# Shaping a helical binder for a prenyl diphosphate synthase

A tyrosine, offering both an aromatic face and a hydroxyl, sits in the site explored here on all-trans-nonaprenyl-diphosphate synthase (geranyl-diphosphate specific), a target from metagenomes. The binder is a 94-residue miniprotein with two helices. Every structure and binding outcome here comes from computation, not measurement.

Target sequence: MFASCTKAAALSAQVDNEKVELARLFGEYIGICFQIKDDIFDYFDNADIGKPTGNDMFEGKLTLPVLFVLNNGAGEEIKRLAIKVKQRLASHQEISDLVSFTKDNGGILYAQKEMTKYKEKALDLLSLMPDTEVKESLRLYLDYVVDRHK

Starting binder: HDEEEEEEEEEEEEEEEEMVEALEELIEAAKGIRKQLKRLFKEVKKSPKNPELREELIKKIKFLRKALRSIFREIQELIVEIIEMAIKREESSQ

Predicted structure:
Amino acid sequence: MFASCTKAAALSAQVDNEKVELARLFGEYIGICFQIKDDIFDYFDNADIGKPTGNDMFEGKLTLPVLFVLNNGAGEEIKRLAIKVKQRLASHQEISDLVSFTKDNGGILYAQKEMTKYKEKALDLLSLMPDTEVKESLRLYLDYVVDRHK
Amino acid sequence: HDEEEEEEEEEEEEEEEEMVEALEELIEAAKGIRKQLKRLFKEVKKSPKNPELREELIKKIKFLRKALRSIFREIQELIVEIIEMAIKREESSQ
């Protein structure tokens, strides 16, 4: 008798927590999409202007595109470049070389696929919400965040 | 009583609408910043031989990227609050 009543109360509290957790996860997934898009943007700035300025690698940060190539077939020379970047000892030319390697070896494509994966996870969570104007606004925002032509 | 419940529902609807309006304003601000970033990026490509101008443009790009990250953090937090309010309203109506 006690166990049945306690179980019913716990199940009710668990349902409420699951809905709150869905909201938190949706926000987290959309934040991940934005972070990946921002990481990708930094790689094109470096390559297009020929000088990395205020860029993640110049500040000693390695982001998803380069981390992918480092774990997927990068040779020792590229790994040494990445270590120099982490230590903030890499020259502008060495950073440019690592950026080019990353773009040429599928790092950007991988990051774009990861962003799409998290977009789909966010859409799955959104489908569980009531059909309201709030839901539609969130869907439009998510589409805007992950739009690769904007 | 019935009047009291109706007033509480109206207050909750107004709060939700205010949050949605705030979200839309932040989204429009983010769109504006992205548009400025695209324009500044084109200007950097057009001015490869003026190092002072390039450096100034790159500093502005860096600043605007930081501003955009801050706005998206605010959007993310607001989205969580909006969803939590919608859940609370549904529970109250049952």
């Amino acid at each position: 008798m006690f166990a049945s009543c306690t179980k019913a109360a716990a199940l009710s509290a668990q349902v409420d927590n699951e809905k709150v957790e869905l909201a938190r996860l949706f926000g987290e997934y959309i934040g991940i999409c934005f972070q990946i898009k921002d990481d990708i943007f930094d790689y094109f700035d470096n390559a297009d202007i020929g000088k990395p300025t205020g860029n993640d690698m110049f500040e000693g940060k390695l982001t998803l595109p380069v981390l992918f190539v480092l774990n997927n077939g990068a040779g020792e020379e590229i790994k040494r470049l990445a270590i120099k970047v982490k230590q903030r000892l890499a020259s502008h030319q060495e950073i440019s070389d690592l950026v080019s390697f990353t773009k040429d070896n599928g790092g950007i494509l991988y990051a774009q696929k990861e962003m799409t994966k998290y977009k789909e996870k966010a859409l799955d969570l959104l489908s569980l919400m009531p059909d309201t104007e709030v839901k539609e606004s969130l869907r439009l925002y998510l589409d805007y965040v992950v739009d690769r032509h904007k | 009583h019935d009047e009291e419940e109706e007033e509480e529902e109206e207050e909750e609807e107004e709060e939700e609408e205010e949050m949605v309006e705030a979200l839309e304003e932040l989204i429009e601000a983010a769109k504006g910043i992205r548009k400025q970033l695209k324009r500044l990026f084109k200007e950097v490509k057009k001015s490869p031989k003026n190092p002072e101008l390039r450096e100034e443009l790159i500093k502005k790009i860096k600043f605007l990227r930081k501003a955009l990250r801050s706005i998206f953090r605010e959007i993310q937090e607001l989205i969580v609050e909006i969803i939590e309010m919608a859940i609370k309203r549904e529970e109250s109506s049952q």

Edits always name binder residues. Each mutant is built on and compared with the baseline, the best design so far.

## Along the binder's second helix

Q: True or false: the Lys31Leu, Ile58Pro, Arg65Gln mutant is predicted to outperform the starting binder.

A: False, it is predicted to underperform, and cannot be placed reliably on the target. Originally, binder Lys31 lies against target Tyr144, Ile58 against target Ile49 and Thr53, and Arg65 pairs with target Asp38 and Asp42. A helix-disrupting proline and a lost charge are both plausible causes.

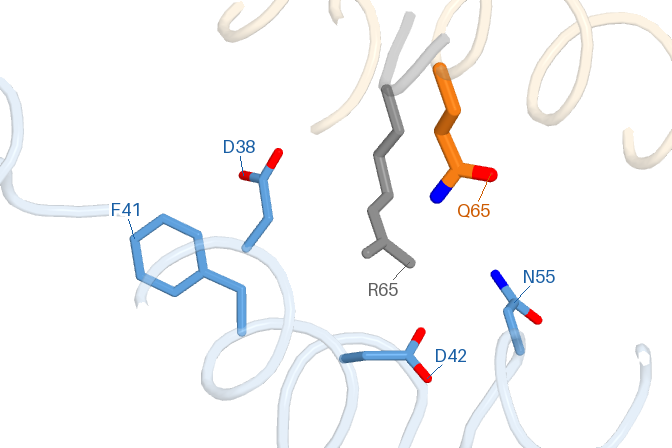
Arg65Gln, with the old side chain grey, the new one orange, and target Asp38, Phe41, Asp42 and Asn55 blue. Only one of the repeated predictions is pictured each time, with dashes for its possible hydrogen bonds; a bond that most other predictions lack is treated as absent in the text.

Q: What would you expect Glu84Leu with Glu90Gln to do to binding?

A: Probably strengthen it greatly, so this becomes the baseline. Glu84 only grazes target Val20, whereas leucine settles among target Ala8, Leu11, Val20 and Ala23. Position 90 rests on target Pro130 either way. Matching a nonpolar patch with a nonpolar side chain is the likely benefit, though neither edit is tested alone.

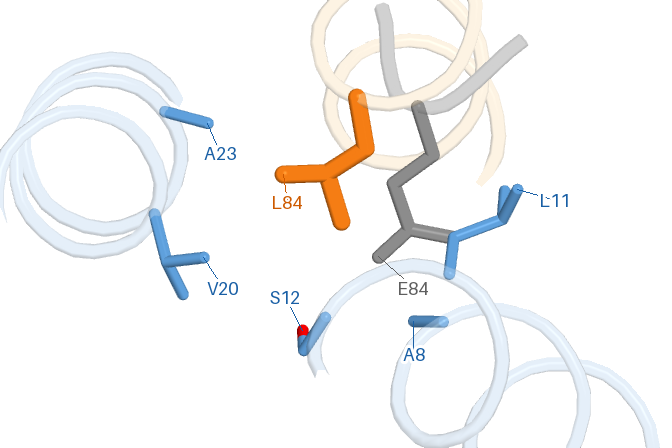
Glu84Leu with target Ala8, Leu11, Ser12, Val20 and Ala23.

Q: Does Ala86Met favour predicted binding or disfavour it?

A: It favours it, and is carried forward. Alanine makes no lasting contact, while methionine reaches target Met129, Pro130, Thr132 and Val134. The long, flexible side chain apparently fits this loop and helix start well enough to offset binder Ile82 losing target Val134.

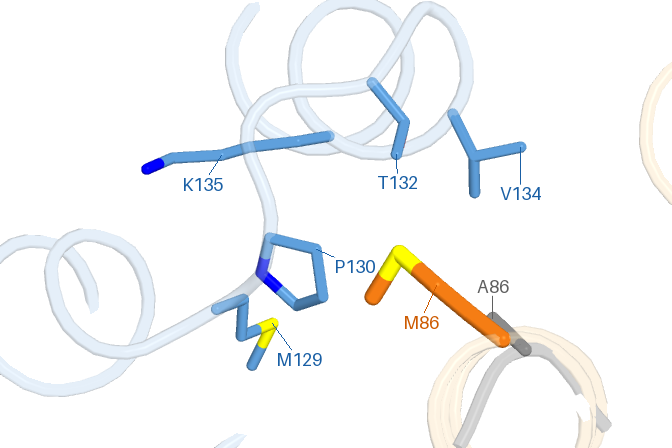
Ala86Met with target Met129, Pro130, Thr132 and Val134.

Q: What is the expected affinity change for Arg65His with Gln76Asn?

A: A decrease. Histidine hydrogen-bonds to target Asp38 but lacks arginine's salt bridges to target Asp38, Asp42 and Asp56. Asparagine loses glutamine's hydrogen bond to the backbone of target Gly27. Shorter reach at either position, or the missing charge, may be responsible.

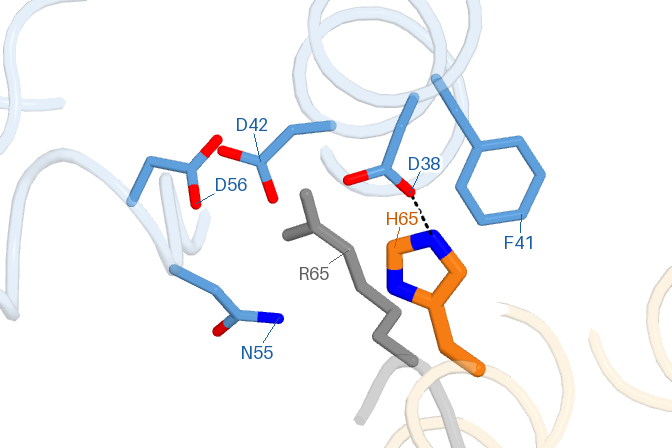
Arg65His with target Asp38, Phe41, Asp42 and Asp56.

## Contacts across both helices

Q: Does Val20Tyr leave the target bound more firmly than the baseline does?

A: No, far less firmly, by prediction. On the first helix, valine skims target Val134 and Ser137. Tyrosine presses against Val134, while binder Glu16 loses that contact and binder Met86 loses target Thr132. The ring may disturb its neighbours in this particular setting.

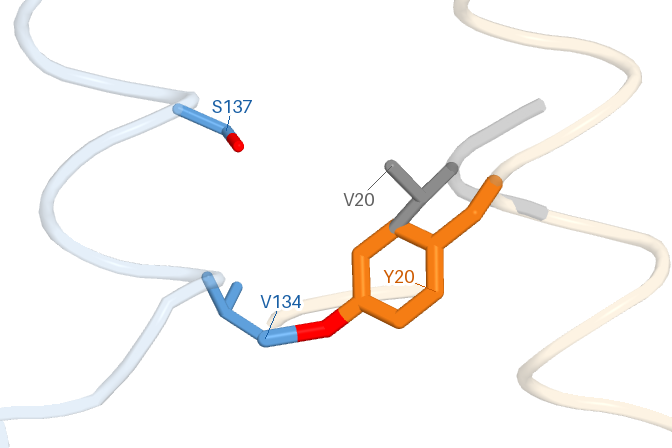
Val20Tyr with target Val134 and Ser137.

Q: Arg54Gln, Ile58Phe and Lys62Ala: keep or toss, binding-wise?

A: Either, as predicted binding is about the same; the baseline stays. Early in the second helix, positions 54 and 58 hardly engage the target before or after. Lys62 gives up a salt bridge to target Glu59, which suggests that this pair is dispensable here.

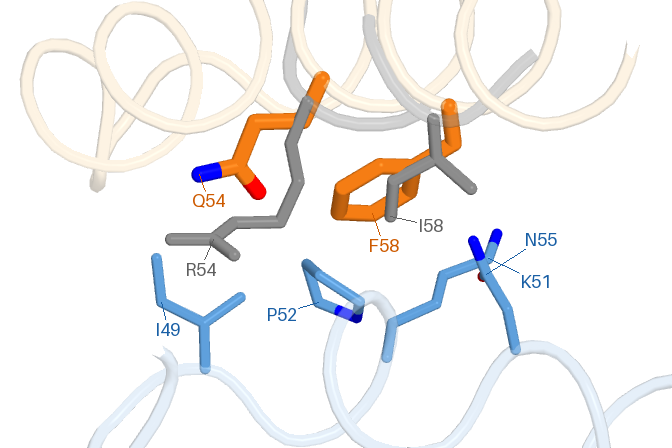
Ile58Phe and Arg54Gln with target Ile49, Lys51, Pro52 and Asn55.

Q: True or false: Glu15Ala with Ile83Arg is predicted to bind better than the baseline.

A: False, it is predicted to bind far worse, and no dependable arrangement emerges. The edits remove Glu15's salt bridge to target Lys7 and put a charge where Ile83 nestles among target Ala23, Phe26, Met129 and Leu138. Burying arginine in that greasy pocket is the likelier problem.

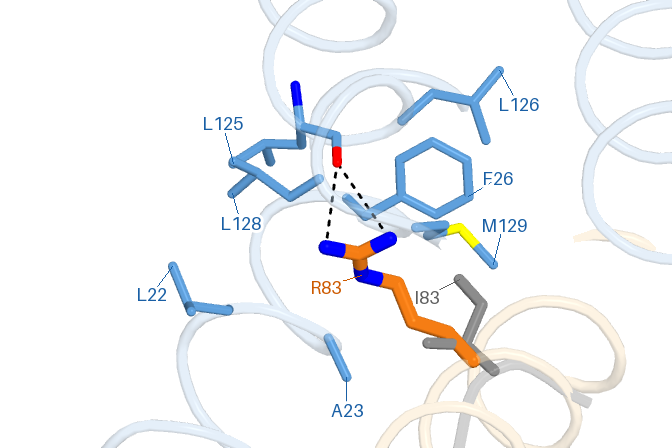
Ile83Arg with target Leu22, Ala23, Phe26 and Met129.

Q: What, if anything, would you expect Glu81Leu to do to binding strength?

A: Probably nothing, so Glu81 stays. Both side chains lie against target Lys7 and Ala8, and leucine adds target Ser4. This partly polar surface seems to offer little reward for extra hydrophobicity.

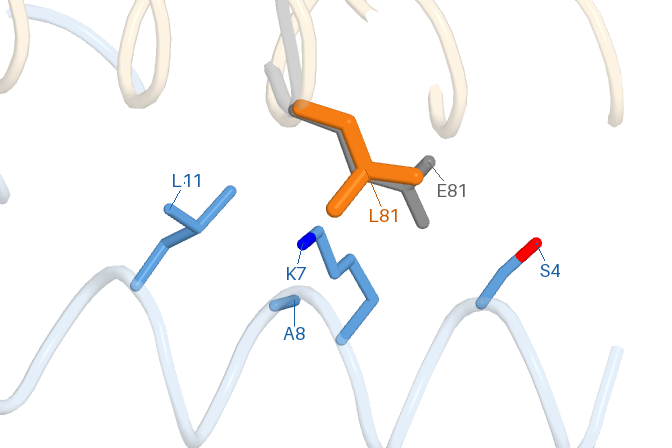
Glu81Leu with target Ser4, Lys7, Ala8 and Leu11.

## Around target Tyr141 and the Ile49 loop

Q: Do Val20Tyr, Ala30Glu and Ile58Phe together favour binding or disfavour it?

A: They favour it in the prediction, and all enter the baseline. Tyr20 meets target Val134, Glu30 gains packing and a hydrogen bond with target Tyr141, and Phe58 lies on target Ile49 and Lys51, where the old side chains made only glancing contacts. Val20Tyr alone does much harm and Ile58Phe appears in a neutral mutant, so Glu30 is a tempting explanation, but the edits may depend on one another.

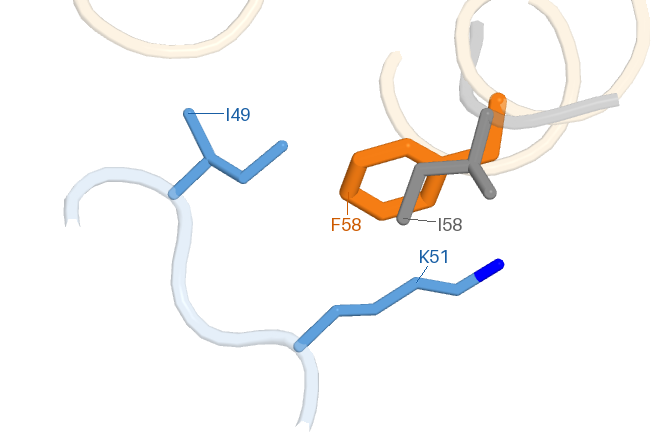
Ile58Phe with target Ile49 and Lys51, the old binder laid onto the new pose.

Q: What affinity change is expected from Tyr20Phe, Glu30Asp and Phe72Tyr?

A: A large decrease. Position 20 keeps target Val134, but the shorter Asp30 hydrogen-bonds to target Tyr144 instead of Tyr141. Phe72 sits among target Ile30, Gly31, Phe34 and Tyr141; tyrosine retains only Phe34 of these and bonds to target Asp38. New hydrogen bonds apparently cannot repay the lost packing.

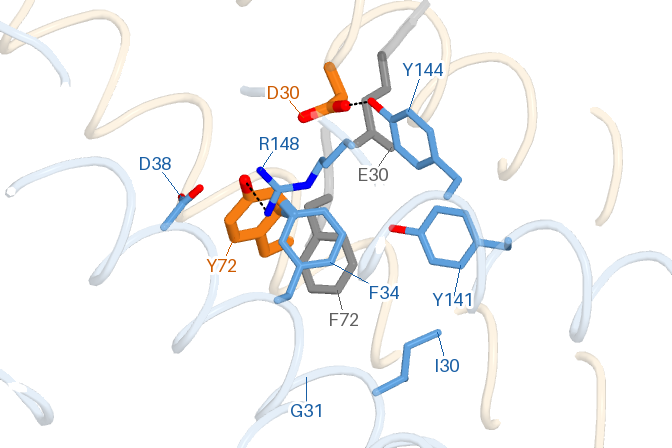
Phe72Tyr and Glu30Asp with target Ile30, Phe34, Asp38, Tyr141 and Tyr144.

Q: Would Ile27Trp, Phe58Leu and Phe72Tyr hold the target more firmly?

A: No, the modelled hold is much weaker. Position 27 still touches target Tyr141, though binder Glu30 no longer does, and Leu58 lets go of target Ile49 and Lys51. Tyr72 again leaves target Ile30, Gly31 and Tyr141, now bonding to target Arg148. Its hydroxyl may draw the ring out of its nonpolar seat.

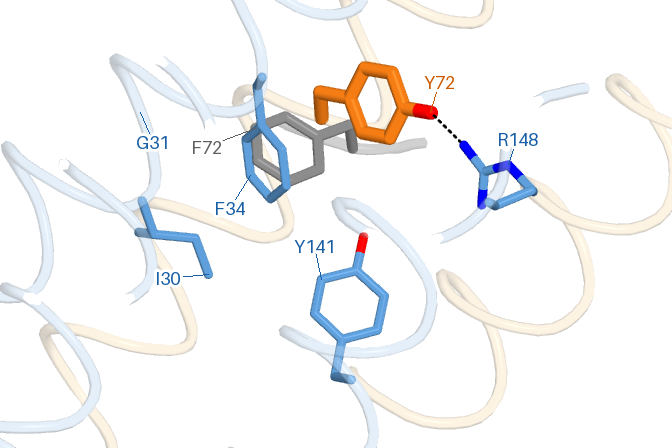
Phe72Tyr with target Ile30, Gly31, Phe34, Tyr141 and Arg148.

Q: Lys31Glu, Lys45Tyr and Arg65Phe: keep or toss?

A: Toss; predicted binding worsens sharply. Position 31 slips away from target Tyr144, position 45 loses target Ile49 and its salt bridge to Asp48, and position 65 loses its bridge to target Asp38. Stripping positive charge from a face that meets acidic residues probably contributes.

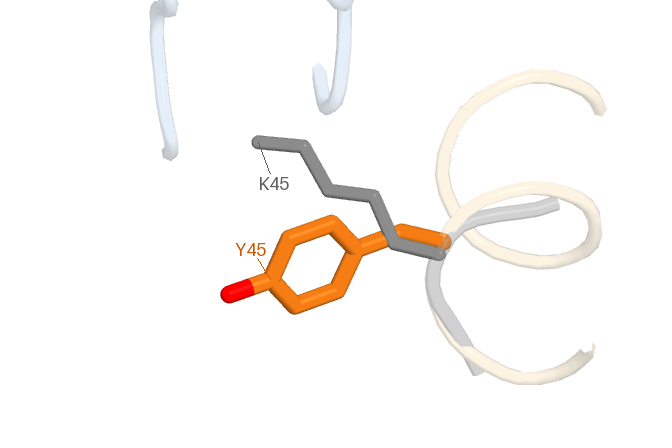
Lys45Tyr, the old binder laid onto the new pose, with no target residue near enough to draw.

Q: True or false: the Leu23Ile, Phe41Gln, Phe58Asp mutant would outperform the baseline.

A: False, it is predicted to fall far short, and its placement is uncertain. Leu23 only brushes target Leu138, but binder Phe41 and Phe58 both cover target Ile49. Polar replacements presumably make poor partners for that hydrophobic loop residue.

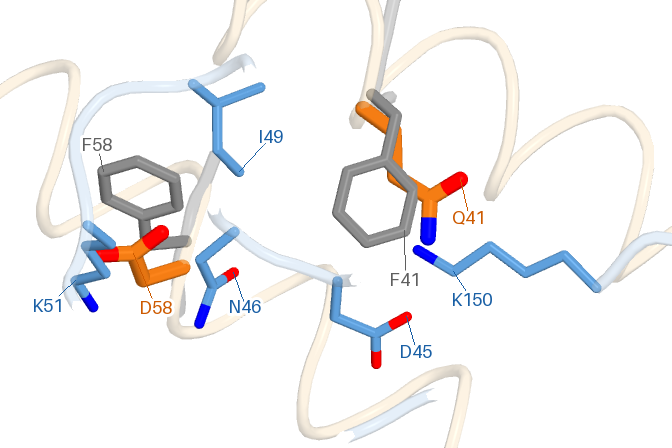
Phe41Gln and Phe58Asp with target Asp45, Ile49 and Lys51, the mutant laid onto the earlier design's pose.

Q: What would you expect Glu30Asp with Phe72Leu to do to binding?

A: Probably weaken it greatly. The binder shifts, Asp30 loses the hydrogen bond to target Tyr141, and Leu72 keeps target Phe34 but not Ile30, Gly31 or Tyr141. Both replacements are smaller and may simply fail to span the gap.

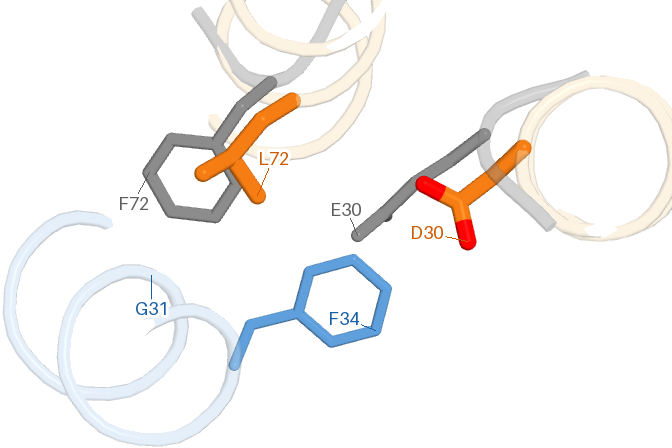
Phe72Leu and Glu30Asp with target Gly31 and Phe34, the old binder laid onto the new pose.

Q: Do Tyr20Leu, Arg54Ala and Phe72Trp favour computed binding or disfavour it?

A: They disfavour it. Leu20 keeps target Val134, and Trp72 keeps all of phenylalanine's partners. However, Ala54 loses arginine's hydrogen bond to the backbone of target Ile49, and binder Glu30 stops packing against target Tyr141. Either the lost bond or tryptophan's bulk could be the cause.

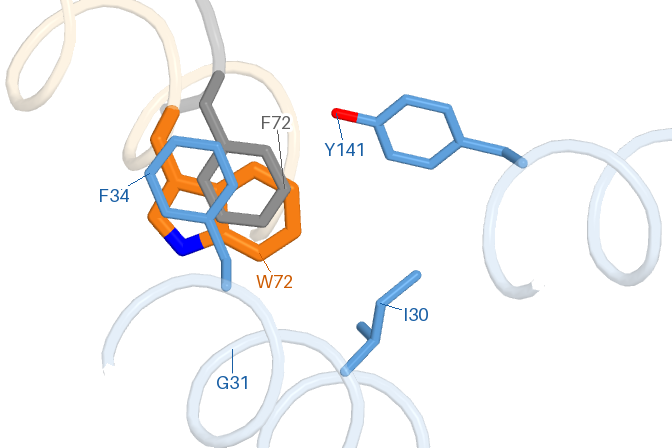
Phe72Trp with target Ile30, Gly31, Phe34 and Tyr141.

## From target Leu138 to Lys19

Q: What is the expected affinity change for Leu23Phe, Leu37Ile and Ile87Leu?

A: An increase, making this the baseline. Where Leu23 scarcely reaches target Leu138, phenylalanine lies against target Ser137, Leu138 and Tyr141. Position 37 remains out of steady contact, and position 87 stays on target Lys19. The ring filling spare room is the simplest reading, although binder Leu84 and Met86 also gain contacts.

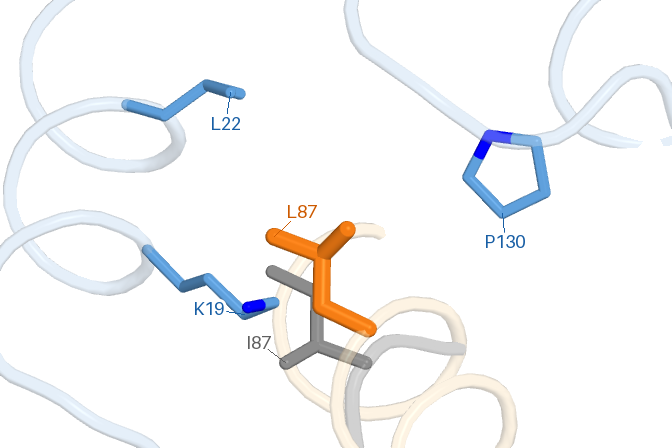
Ile87Leu with target Lys19, Leu22 and Pro130.

Q: Does Phe63Gly with Ile83Ala leave the target more firmly bound?

A: No, about as firmly in the prediction, so the baseline stands. Position 63 has no lasting target contact either way. Ala83 loses target Leu138 but still meets Ala23, Phe26 and Met129, so this pocket seems to tolerate a smaller nonpolar residue.

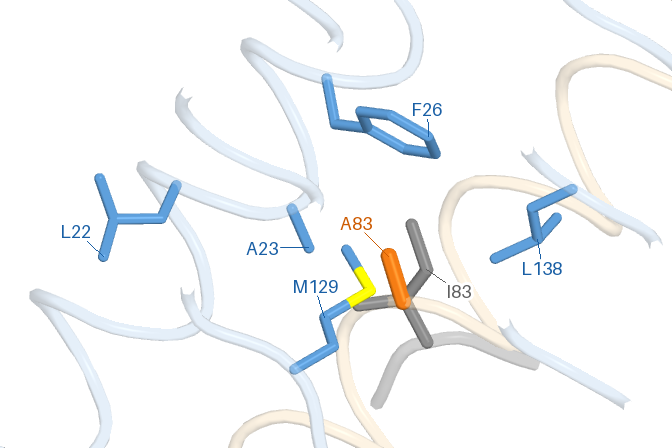
Ile83Ala with target Ala23, Phe26, Met129 and Leu138.

Q: Lys88Arg: keep or toss, binding-wise?

A: Either; predicted binding is essentially unaffected, and lysine stays. Lysine hydrogen-bonds to target Gln14 and touches Val15, whereas arginine pairs with target Asp16. Elsewhere, binder Glu15 and Glu81 lose target Lys7 while binder Leu84 and Leu87 add contacts, so the changes may cancel.

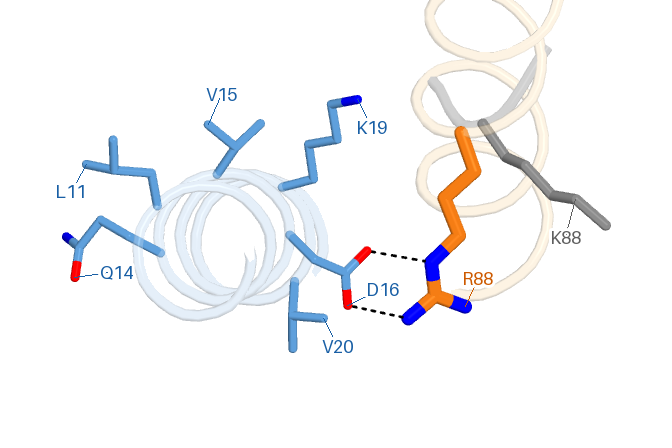
Lys88Arg with target Gln14, Val15 and Asp16.

## The whole interface

The best design carries Val20Tyr, Leu23Phe, Ala30Glu, Leu37Ile, Ile58Phe, Glu84Leu, Ala86Met, Ile87Leu and Glu90Gln. Its interface is modelled with confidence, and it is predicted to bind far better than the start.

Final binder: HDEEEEEEEEEEEEEEEEMYEAFEELIEAEKGIRKQIKRLFKEVKKSPKNPELREELFKKIKFLRKALRSIFREIQELIVEIILMMLKRQESSQ

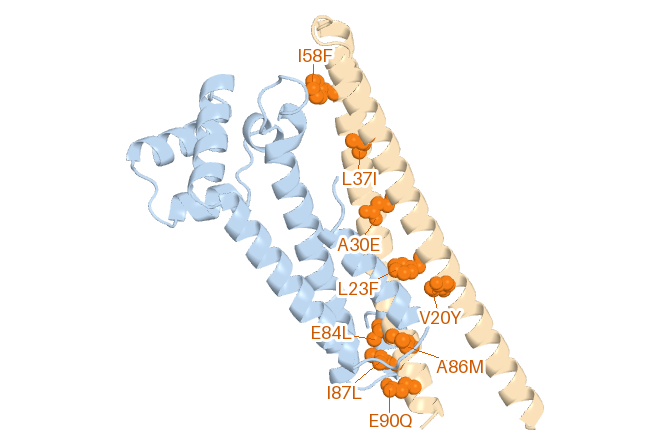
The final complex, with the target pale blue, the binder pale orange and side chains that differ from the start as orange spheres.

The predictions favour nonpolar side chains near the end of the binder's second helix: leucine at 84 for the patch around target Leu11 and Val20, and methionine at 86, the only gain isolated to one edit, for the target's Pro130 loop. Position 83 accepts isoleucine or alanine, while arginine there looks best avoided.

Around target Tyr141, they favour phenylalanine at binder positions 23 and 72 and glutamate at 30. Every mutant that replaces Phe72 or shortens Glu30 fares worse, though always alongside other edits. Binder Tyr20 depends on context and is unfavourable when introduced alone.

Finally, they favour binder Phe41 and Phe58 over target Ile49, with Lys45 and Arg65 near the target's acidic stretch from Asp38 to Asp48. The combined mutants argue against making those rings polar, removing those positive charges, or putting proline into the helix.